# A minibinder for the ascorbate-specific PTS system EIIA component

Target sequence: MALPALPDSAIVIASPVDDWRAAVGVVGAALVASGAALEGYGDEMVRMIDEHGPYVVIAPGLALAHARPGDSVVRDGLAVVTLAEPVPFGHPHNDPVSVVLGLALPTVGAHLESVADLANIFNDASVIPALAAATTADEIRRLMGVPA

Starting binder sequence: MRLFELLLEEIRRILRSSFSPVVKLEILGYLIFLAKEDLDEGEIEAVFEEFEDEVDDDDEEVQEAYDYYRRRFFRR

Predicted complex (target, then binder):
Amino acid sequence: MALPALPDSAIVIASPVDDWRAAVGVVGAALVASGAALEGYGDEMVRMIDEHGPYVVIAPGLALAHARPGDSVVRDGLAVVTLAEPVPFGHPHNDPVSVVLGLALPTVGAHLESVADLANIFNDASVIPALAAATTADEIRRLMGVPA
Amino acid sequence: MRLFELLLEEIRRILRSSFSPVVKLEILGYLIFLAKEDLDEGEIEAVFEEFEDEVDDDDEEVQEAYDYYRRRFFRR
């Protein structure tokens, strides 16, 4: 399955947040603004991390936030937030985080496929730093291999 | 396709990647976490067996990460 499209409303560049809760909040707001998720989705994402720890930090500099599949997901959605300054999530190896992705997907199966597709993109170690340095939405989309 | 078969397929894609063993474990843990409500313990064990079959690493950090994730999923 292909990754969700990335409209401008799902991209936030150089967000000036100071901590991971704020960073995840920005990602959740982008998923809501792009129409993928209902209000409150960012709070659901924060709760996942509060309850289960920073498992979302899956590679150096990269967090992949999500909430449980369910009624808060309107349609397949991907959001990309780059941070003006890296922030720690509390991960022993992959902190600090410079790029926070958000996924809103209706089923666990779709989620598994998207995570694996994202992992293949980030298997190129240059991609995370390039995203963190990006200055335009088109640059973000090109690095992610997704349309608007 | 059954969720377990899909999970195993996606895990194998990650295991064949150039990620470090610790990062592979992080992604593996993430994928299992997504799917765990729909899997039994034998299926979860099989995912860890895939890691063991593909990664031959005596590094203490890798062993500590492996033990951490294994305990998390068998302490329901």

All structures and binding effects described here were computed, and none was measured.

## The binder's loop and the start of helix 2

S17Q changed the binder's loop residue Ser17, which only grazed the target's Asn123. The mutant ranked level with the baseline, the best design so far, which at this point was the starting sequence. Gln17 brushed the target's Asn120 and Asn123, probably too lightly to matter.

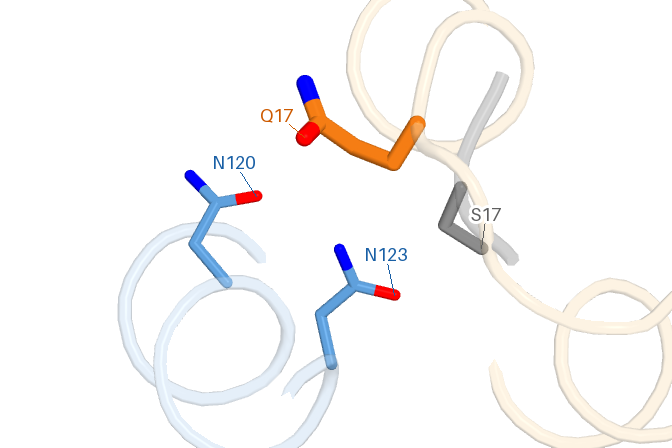
S17Q is shown with the old side chain in gray, the new one in orange, and the target's Asn120 and Asn123 in blue. Each close-up shows one of several predicted models, with close polar atoms joined by dashes; the description keeps to bonds found in a majority of the models.

V22I enlarged Val22, a residue in binder helix 2 that had no lasting contact with the target. The edit was predicted to be harmless. Ile22 found no steady partner either, so its extra carbon apparently added nothing to the interface.

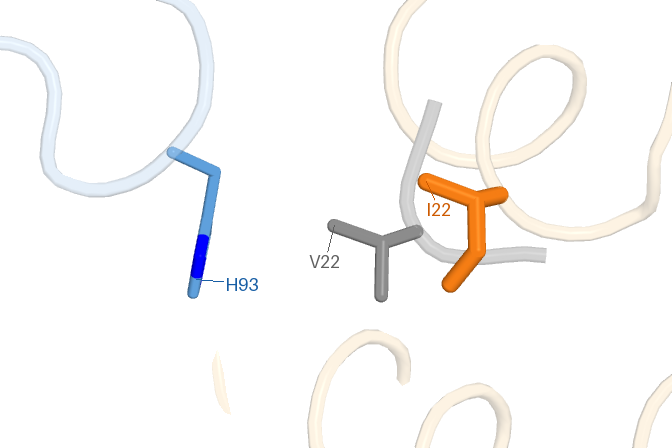
V22I is shown with the target's His93.

V23I made the same substitution at the binder's Val23, which lay against Ala59 in a target loop. The ranking hardly moved. Ile23 rested on the target's Pro60 instead, and exchanging one small nonpolar contact for another seems to have been an even trade.

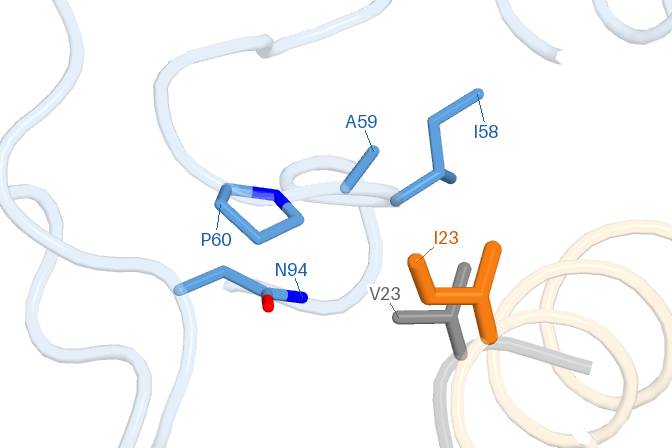
V23I is shown with the target's Ile58, Ala59, Pro60 and Asn94.

## Helix 1 against the target helix

E10D shortened Glu10 in binder helix 1. The glutamate lay against the target's Leu112 and Ala116, with its negative charge close to that of the target's Glu113. The predicted effect was neutral. Asp10 kept only the contact with Ala116. Drawing the charge back may have eased repulsion, but any benefit was perhaps cancelled by the loss of packing on Leu112.

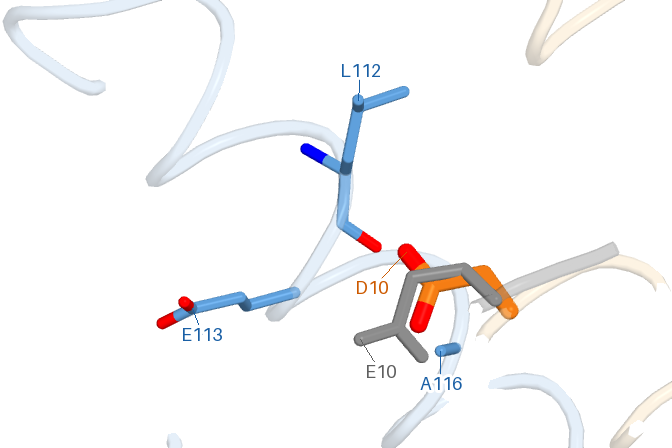
E10D is shown with the target's Leu112, Glu113 and Ala116.

E10Q replaced the same binder glutamate, beside the target's Leu112, Glu113 and Ala116, with its amide counterpart. This mutant was far superior by the score and became the baseline. Gln10 retained Leu112 and Ala116 and also settled against Glu113. Glutamine has the reach of glutamate without its charge, so it probably removed the repulsion while preserving the packing, a combination aspartate could not offer.

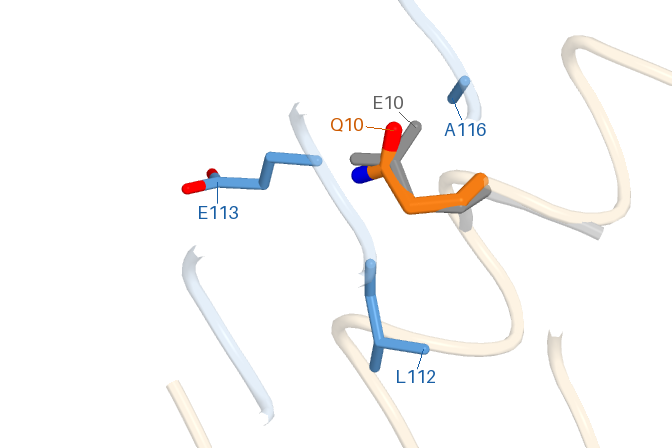
E10Q is shown with the target's Leu112, Glu113 and Ala116.

L6N put a polar residue one turn earlier in binder helix 1, where Leu6 touched the target's Gly109 and Glu113. It ranked alongside the baseline, which stayed unchanged. Asn6 remained against Glu113 and formed hydrogen bonds to it and to the backbone of Gly109. These bonds may simply have repaid the cost of taking an amide out of water and giving up the leucine.

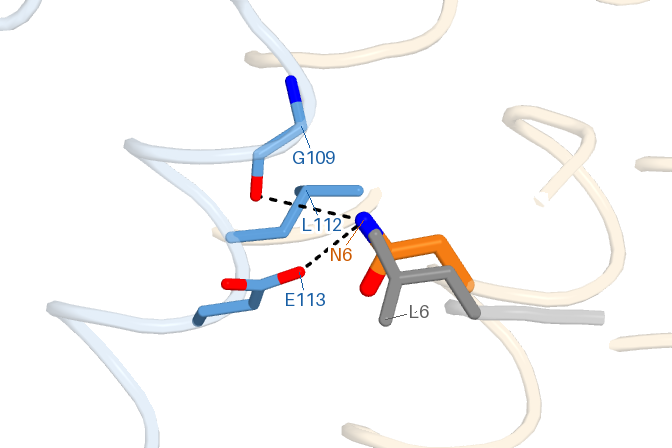
L6N is shown with the target's Gly109, Leu112 and Glu113.

## The loop beside the target's Asn123

F19D exchanged an aromatic ring in the binder's loop for a short acid. Phe19 had covered the target's Ala119, Phe122 and Asn123, and its backbone was hydrogen-bonded to Asn123. The edit was predicted to impair binding severely. Asp19 kept the backbone bond and still touched Asn123, but Ala119 and Phe122 were abandoned, and the binder's Val23 came away from the target's Ala59. The ring's burial against a nonpolar patch was probably what made this position valuable.

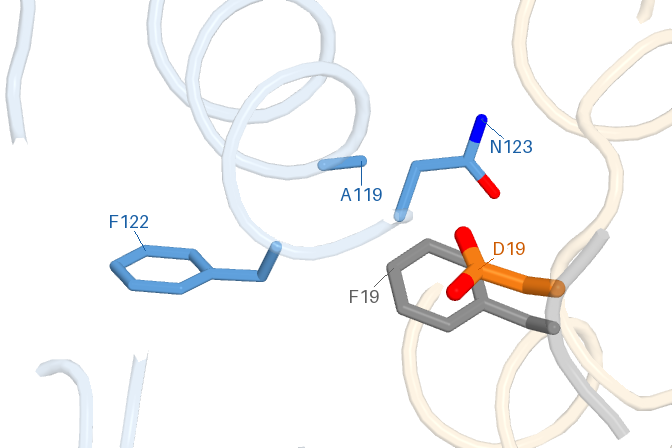
F19D is shown with the target's Ala119, Phe122 and Asn123.

S17N returned to the binder's Ser17 and its faint contact with the target's Asn123. No appreciable effect was predicted. Asn17 leaned on Asn123 and made a hydrogen bond to the backbone of the target's Ala119. However, the binder's Phe19 lost its backbone bond to Asn123, and its Leu3 and Val23 each lost a packing contact, so the gains and losses may have balanced.

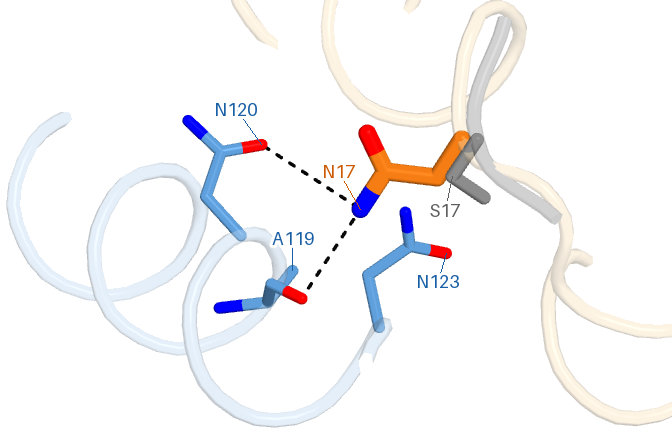
S17N is shown with the target's Ala119, Asn120 and Asn123.

## Around the target's Leu112

L7V trimmed Leu7 in binder helix 1, whose partner was the target's Leu112. The predicted effect was strongly negative. Val7 still touched Leu112, so the contacts alone do not explain the drop. Valine is shorter, branches close to the backbone and favors helices less than leucine, so it may have loosened the packing or weakened the helix.

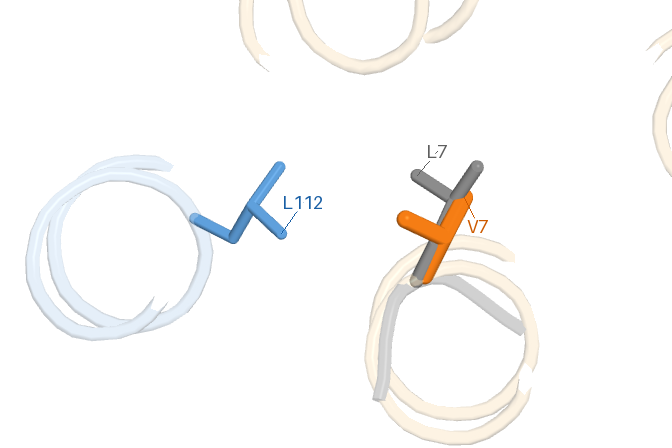
L7V is shown with the target's Leu112.

## Helix 2 and the target's histidine-bearing loop

E26D shortened Glu26 in binder helix 2, which lay on the target's Ile58 and was hydrogen-bonded to its His91. The mutant ranked higher and became the baseline, now carrying both E10Q and E26D. Asp26 stayed on Ile58 but bonded to the target's His93 and Asn94 in place of His91, while the binder's Val22 came into contact with His93. The shorter acid seems to have fitted this loop more closely, and it had less flexibility to lose on binding.

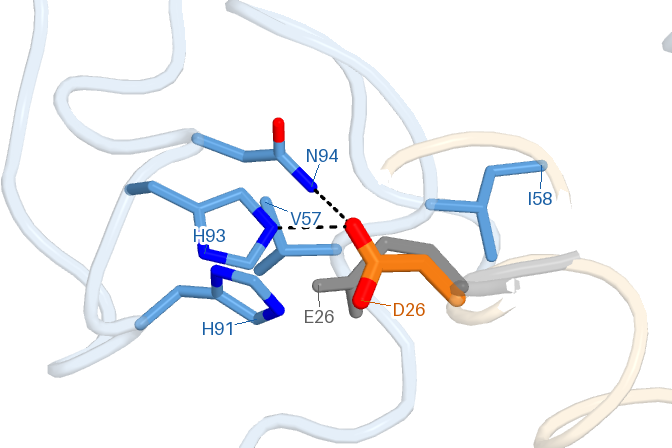
E26D is shown with the target's Val57, Ile58, His91, His93 and Asn94.

## The loop's outer edge

S17D introduced a negative charge at the binder's Ser17, still only just in reach of the target's Asn123. This edit was predicted to be harmful and was dropped. Asp17 sat against Asn123 without forming a hydrogen bond, and the binder's Ala35 lost touch with the target's Leu112. Because glutamine and the similarly sized asparagine had been tolerated, albeit on earlier baselines, the unpaired charge is a likelier cause than bulk.

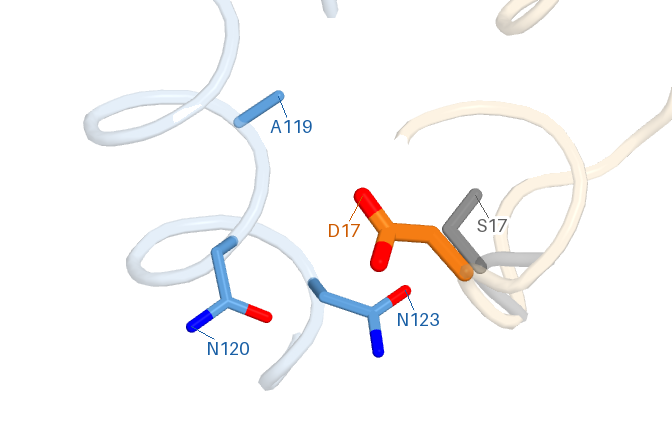
S17D is shown with the target's Ala119, Asn120 and Asn123.

## The central face and its rim

F33Q removed the ring of Phe33 in binder helix 2, which lay across the target's Met48, His52 and Tyr55. The mutant was neither superior nor inferior by the score. Gln33 lost Met48, stayed against His52 and Tyr55, and added a hydrogen bond to His52. Unlike binder position 19, this site did not appear to need an aromatic ring, perhaps because its remaining partners can accommodate polar as well as nonpolar neighbors.

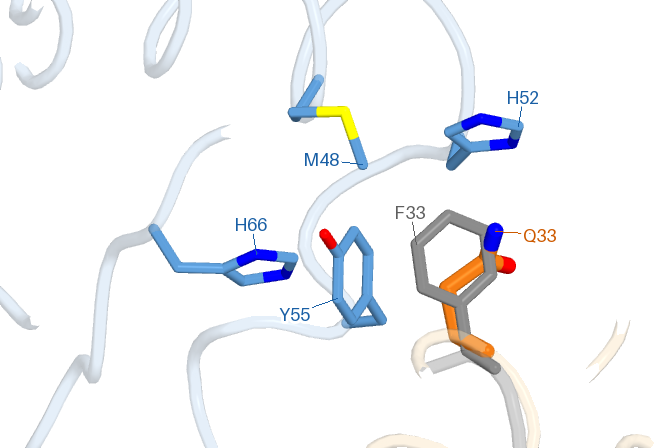
F33Q is shown with the target's Met48, His52, Tyr55 and His66.

L31M placed an unbranched side chain at Leu31 in binder helix 2, which was in contact with the target's Leu112 and Val115. Predicted binding was essentially unchanged. Met31 kept both partners and extended to the target's Ala116, while the binder's Leu3 and Ala35 slipped off Leu112. Methionine apparently filled this nonpolar space about as well as leucine.

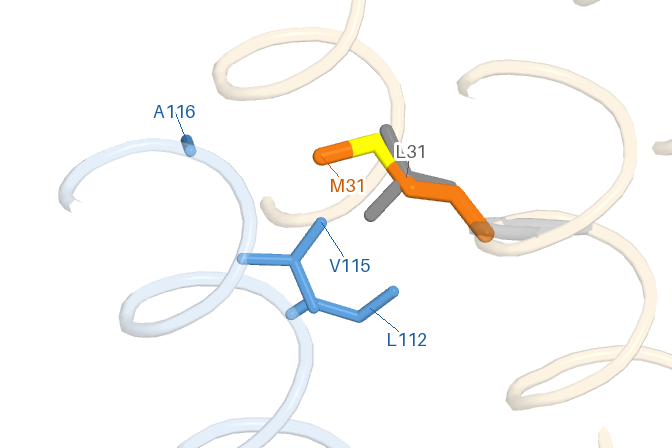
L31M is shown with the target's Leu112, Val115 and Ala116.

R72S cut back Arg72 in binder helix 4, which donated a hydrogen bond to the backbone of the target's His52. The change was predicted to be harmless, though it brought no gain. Ser72 had no steady contact with the target. The lost bond was probably worth little, as is common when a long, flexible side chain competes with water at the rim of an interface.

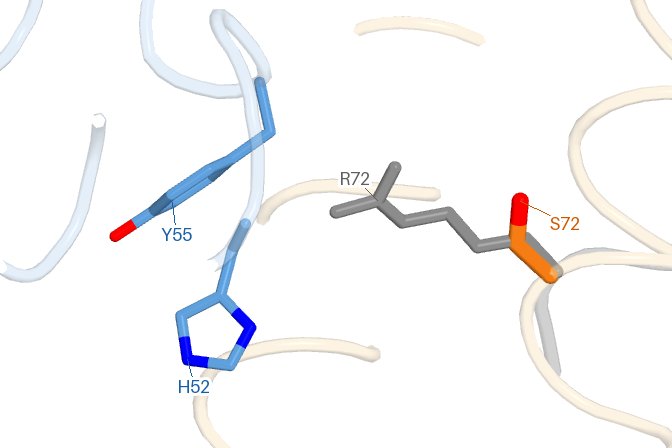
R72S is shown with the target's His52 and Tyr55.

I27L moved the branch point of Ile27 in binder helix 2, a residue resting on the target's Ile58. The mutant ranked lower than the baseline. Leu27 kept Ile58 and also reached the target's Ala119, so lost contacts do not account for the result. Isoleucine's shape may simply fit better between the two proteins or within the binder's own core.

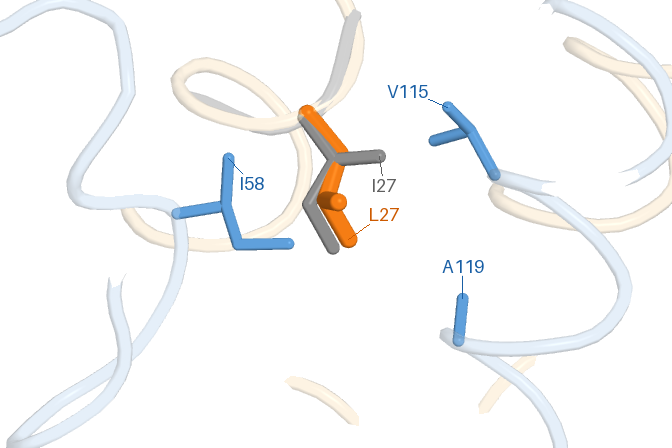
I27L is shown with the target's Ile58, Val115 and Ala119.

## Beside the target's Asp117

R13K swapped one positive residue for another in binder helix 1. Arg13 lay along the target's Ala116 and Asp117 and formed a salt bridge with Asp117. The predicted effect was negative. Lys13 made no salt bridge and only skimmed Ala116. Charge alone was evidently insufficient, probably because the pairing relied on arginine's longer reach and its flat guanidinium group, which suits a carboxylate well.

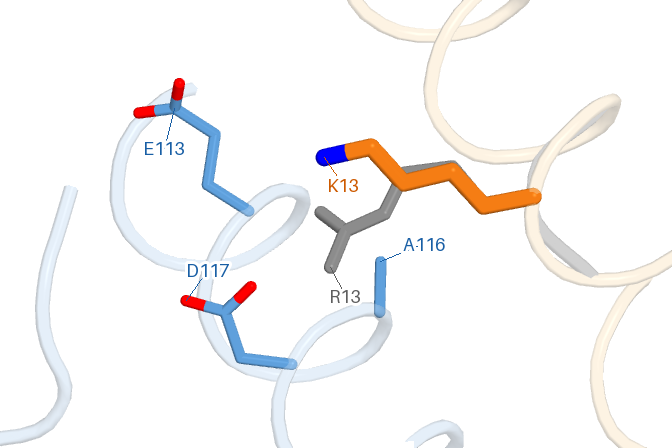
R13K is shown with the target's Glu113, Ala116 and Asp117.

## The end of helix 2

L34Y put a large aromatic residue at the binder's Leu34, which was nestled among the target's His66, His111 and Leu112. The mutant was far inferior by the score. Tyr34 kept both histidines but left Leu112, reaching the target's Pro69 and Val108 instead, and the binder's Tyr30 gained a hydrogen bond to His111. The ring was probably too big for the space leucine had filled, and the new contacts did not compensate.

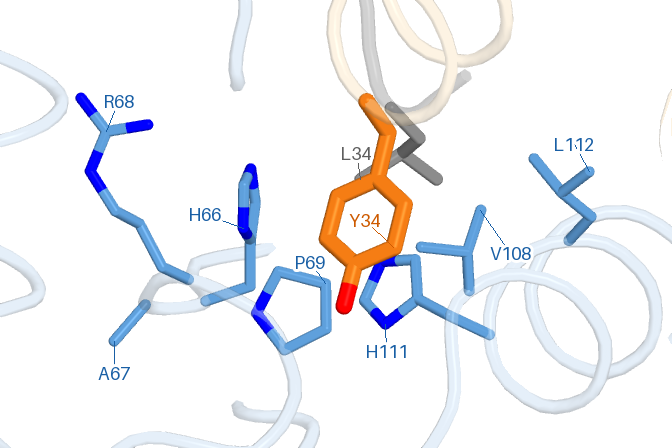
L34Y is shown with the target's His66, Ala67, Arg68, Pro69, Val108, His111 and Leu112.

F33M tested a flexible nonpolar chain in place of the binder's Phe33, which spanned the target's Met48, His52 and Tyr55. It ranked about even with the baseline and was not kept. Met33, like glutamine before it, held His52 and Tyr55 and gave up Met48. Since methionine did so without a compensating hydrogen bond, the Met48 contact probably contributed little.

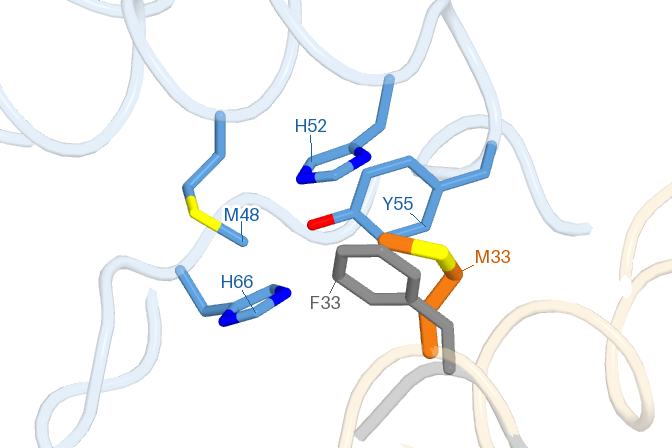
F33M is shown with the target's Met48, His52, Tyr55 and His66.

## The resulting complex

The best design overall carried E10Q and E26D. It ranked far higher than the starting binder, and its interface was predicted with confidence.

Final binder sequence: MRLFELLLEQIRRILRSSFSPVVKLDILGYLIFLAKEDLDEGEIEAVFEEFEDEVDDDDEEVQEAYDYYRRRFFRR

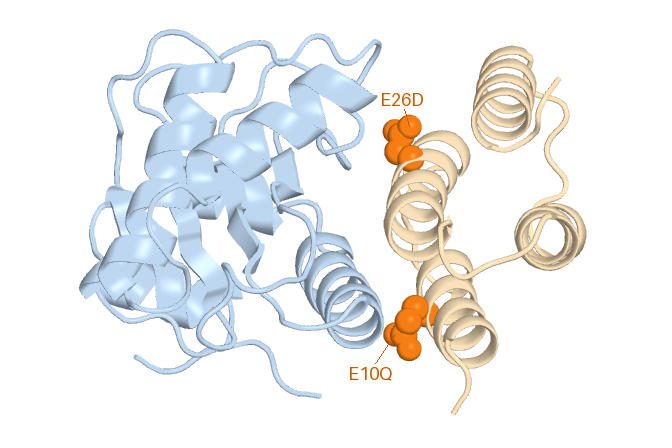
The whole final complex is shown with the target in pale blue, the binder in pale orange, and the side chains that differ from the start as orange spheres.

## What the target wants from a binder

The predictions favor closely fitted nonpolar side chains along the target helix that runs through Leu112 to Phe122. On the binder, that means leucine at positions 7 and 34, isoleucine at 27, leucine or methionine at 31, and phenylalanine at 19. Shape mattered as well as hydrophobicity, since valine at 7, leucine at 27 and tyrosine at 34 all ranked lower. The binder's Tyr30 sat centrally in the model, against the target's Tyr55, Val56, Ile58, Leu64, His66 and Val115, but it was never edited, so its importance is inferred from the structure alone.

Among polar residues, the predictions favor a neutral glutamine at binder position 10 beside the target's Glu113, arginine rather than lysine at 13 to pair with the target's Asp117, and a short aspartate at 26 for the target's His93 and Asn94. They argue against acids at binder positions 10, 17 and 19. Binder positions 6, 22, 23, 33 and 72 accepted the substitutions tried, as did 17 when it stayed uncharged, but extra contacts or hydrogen bonds at these sites brought no predicted gain.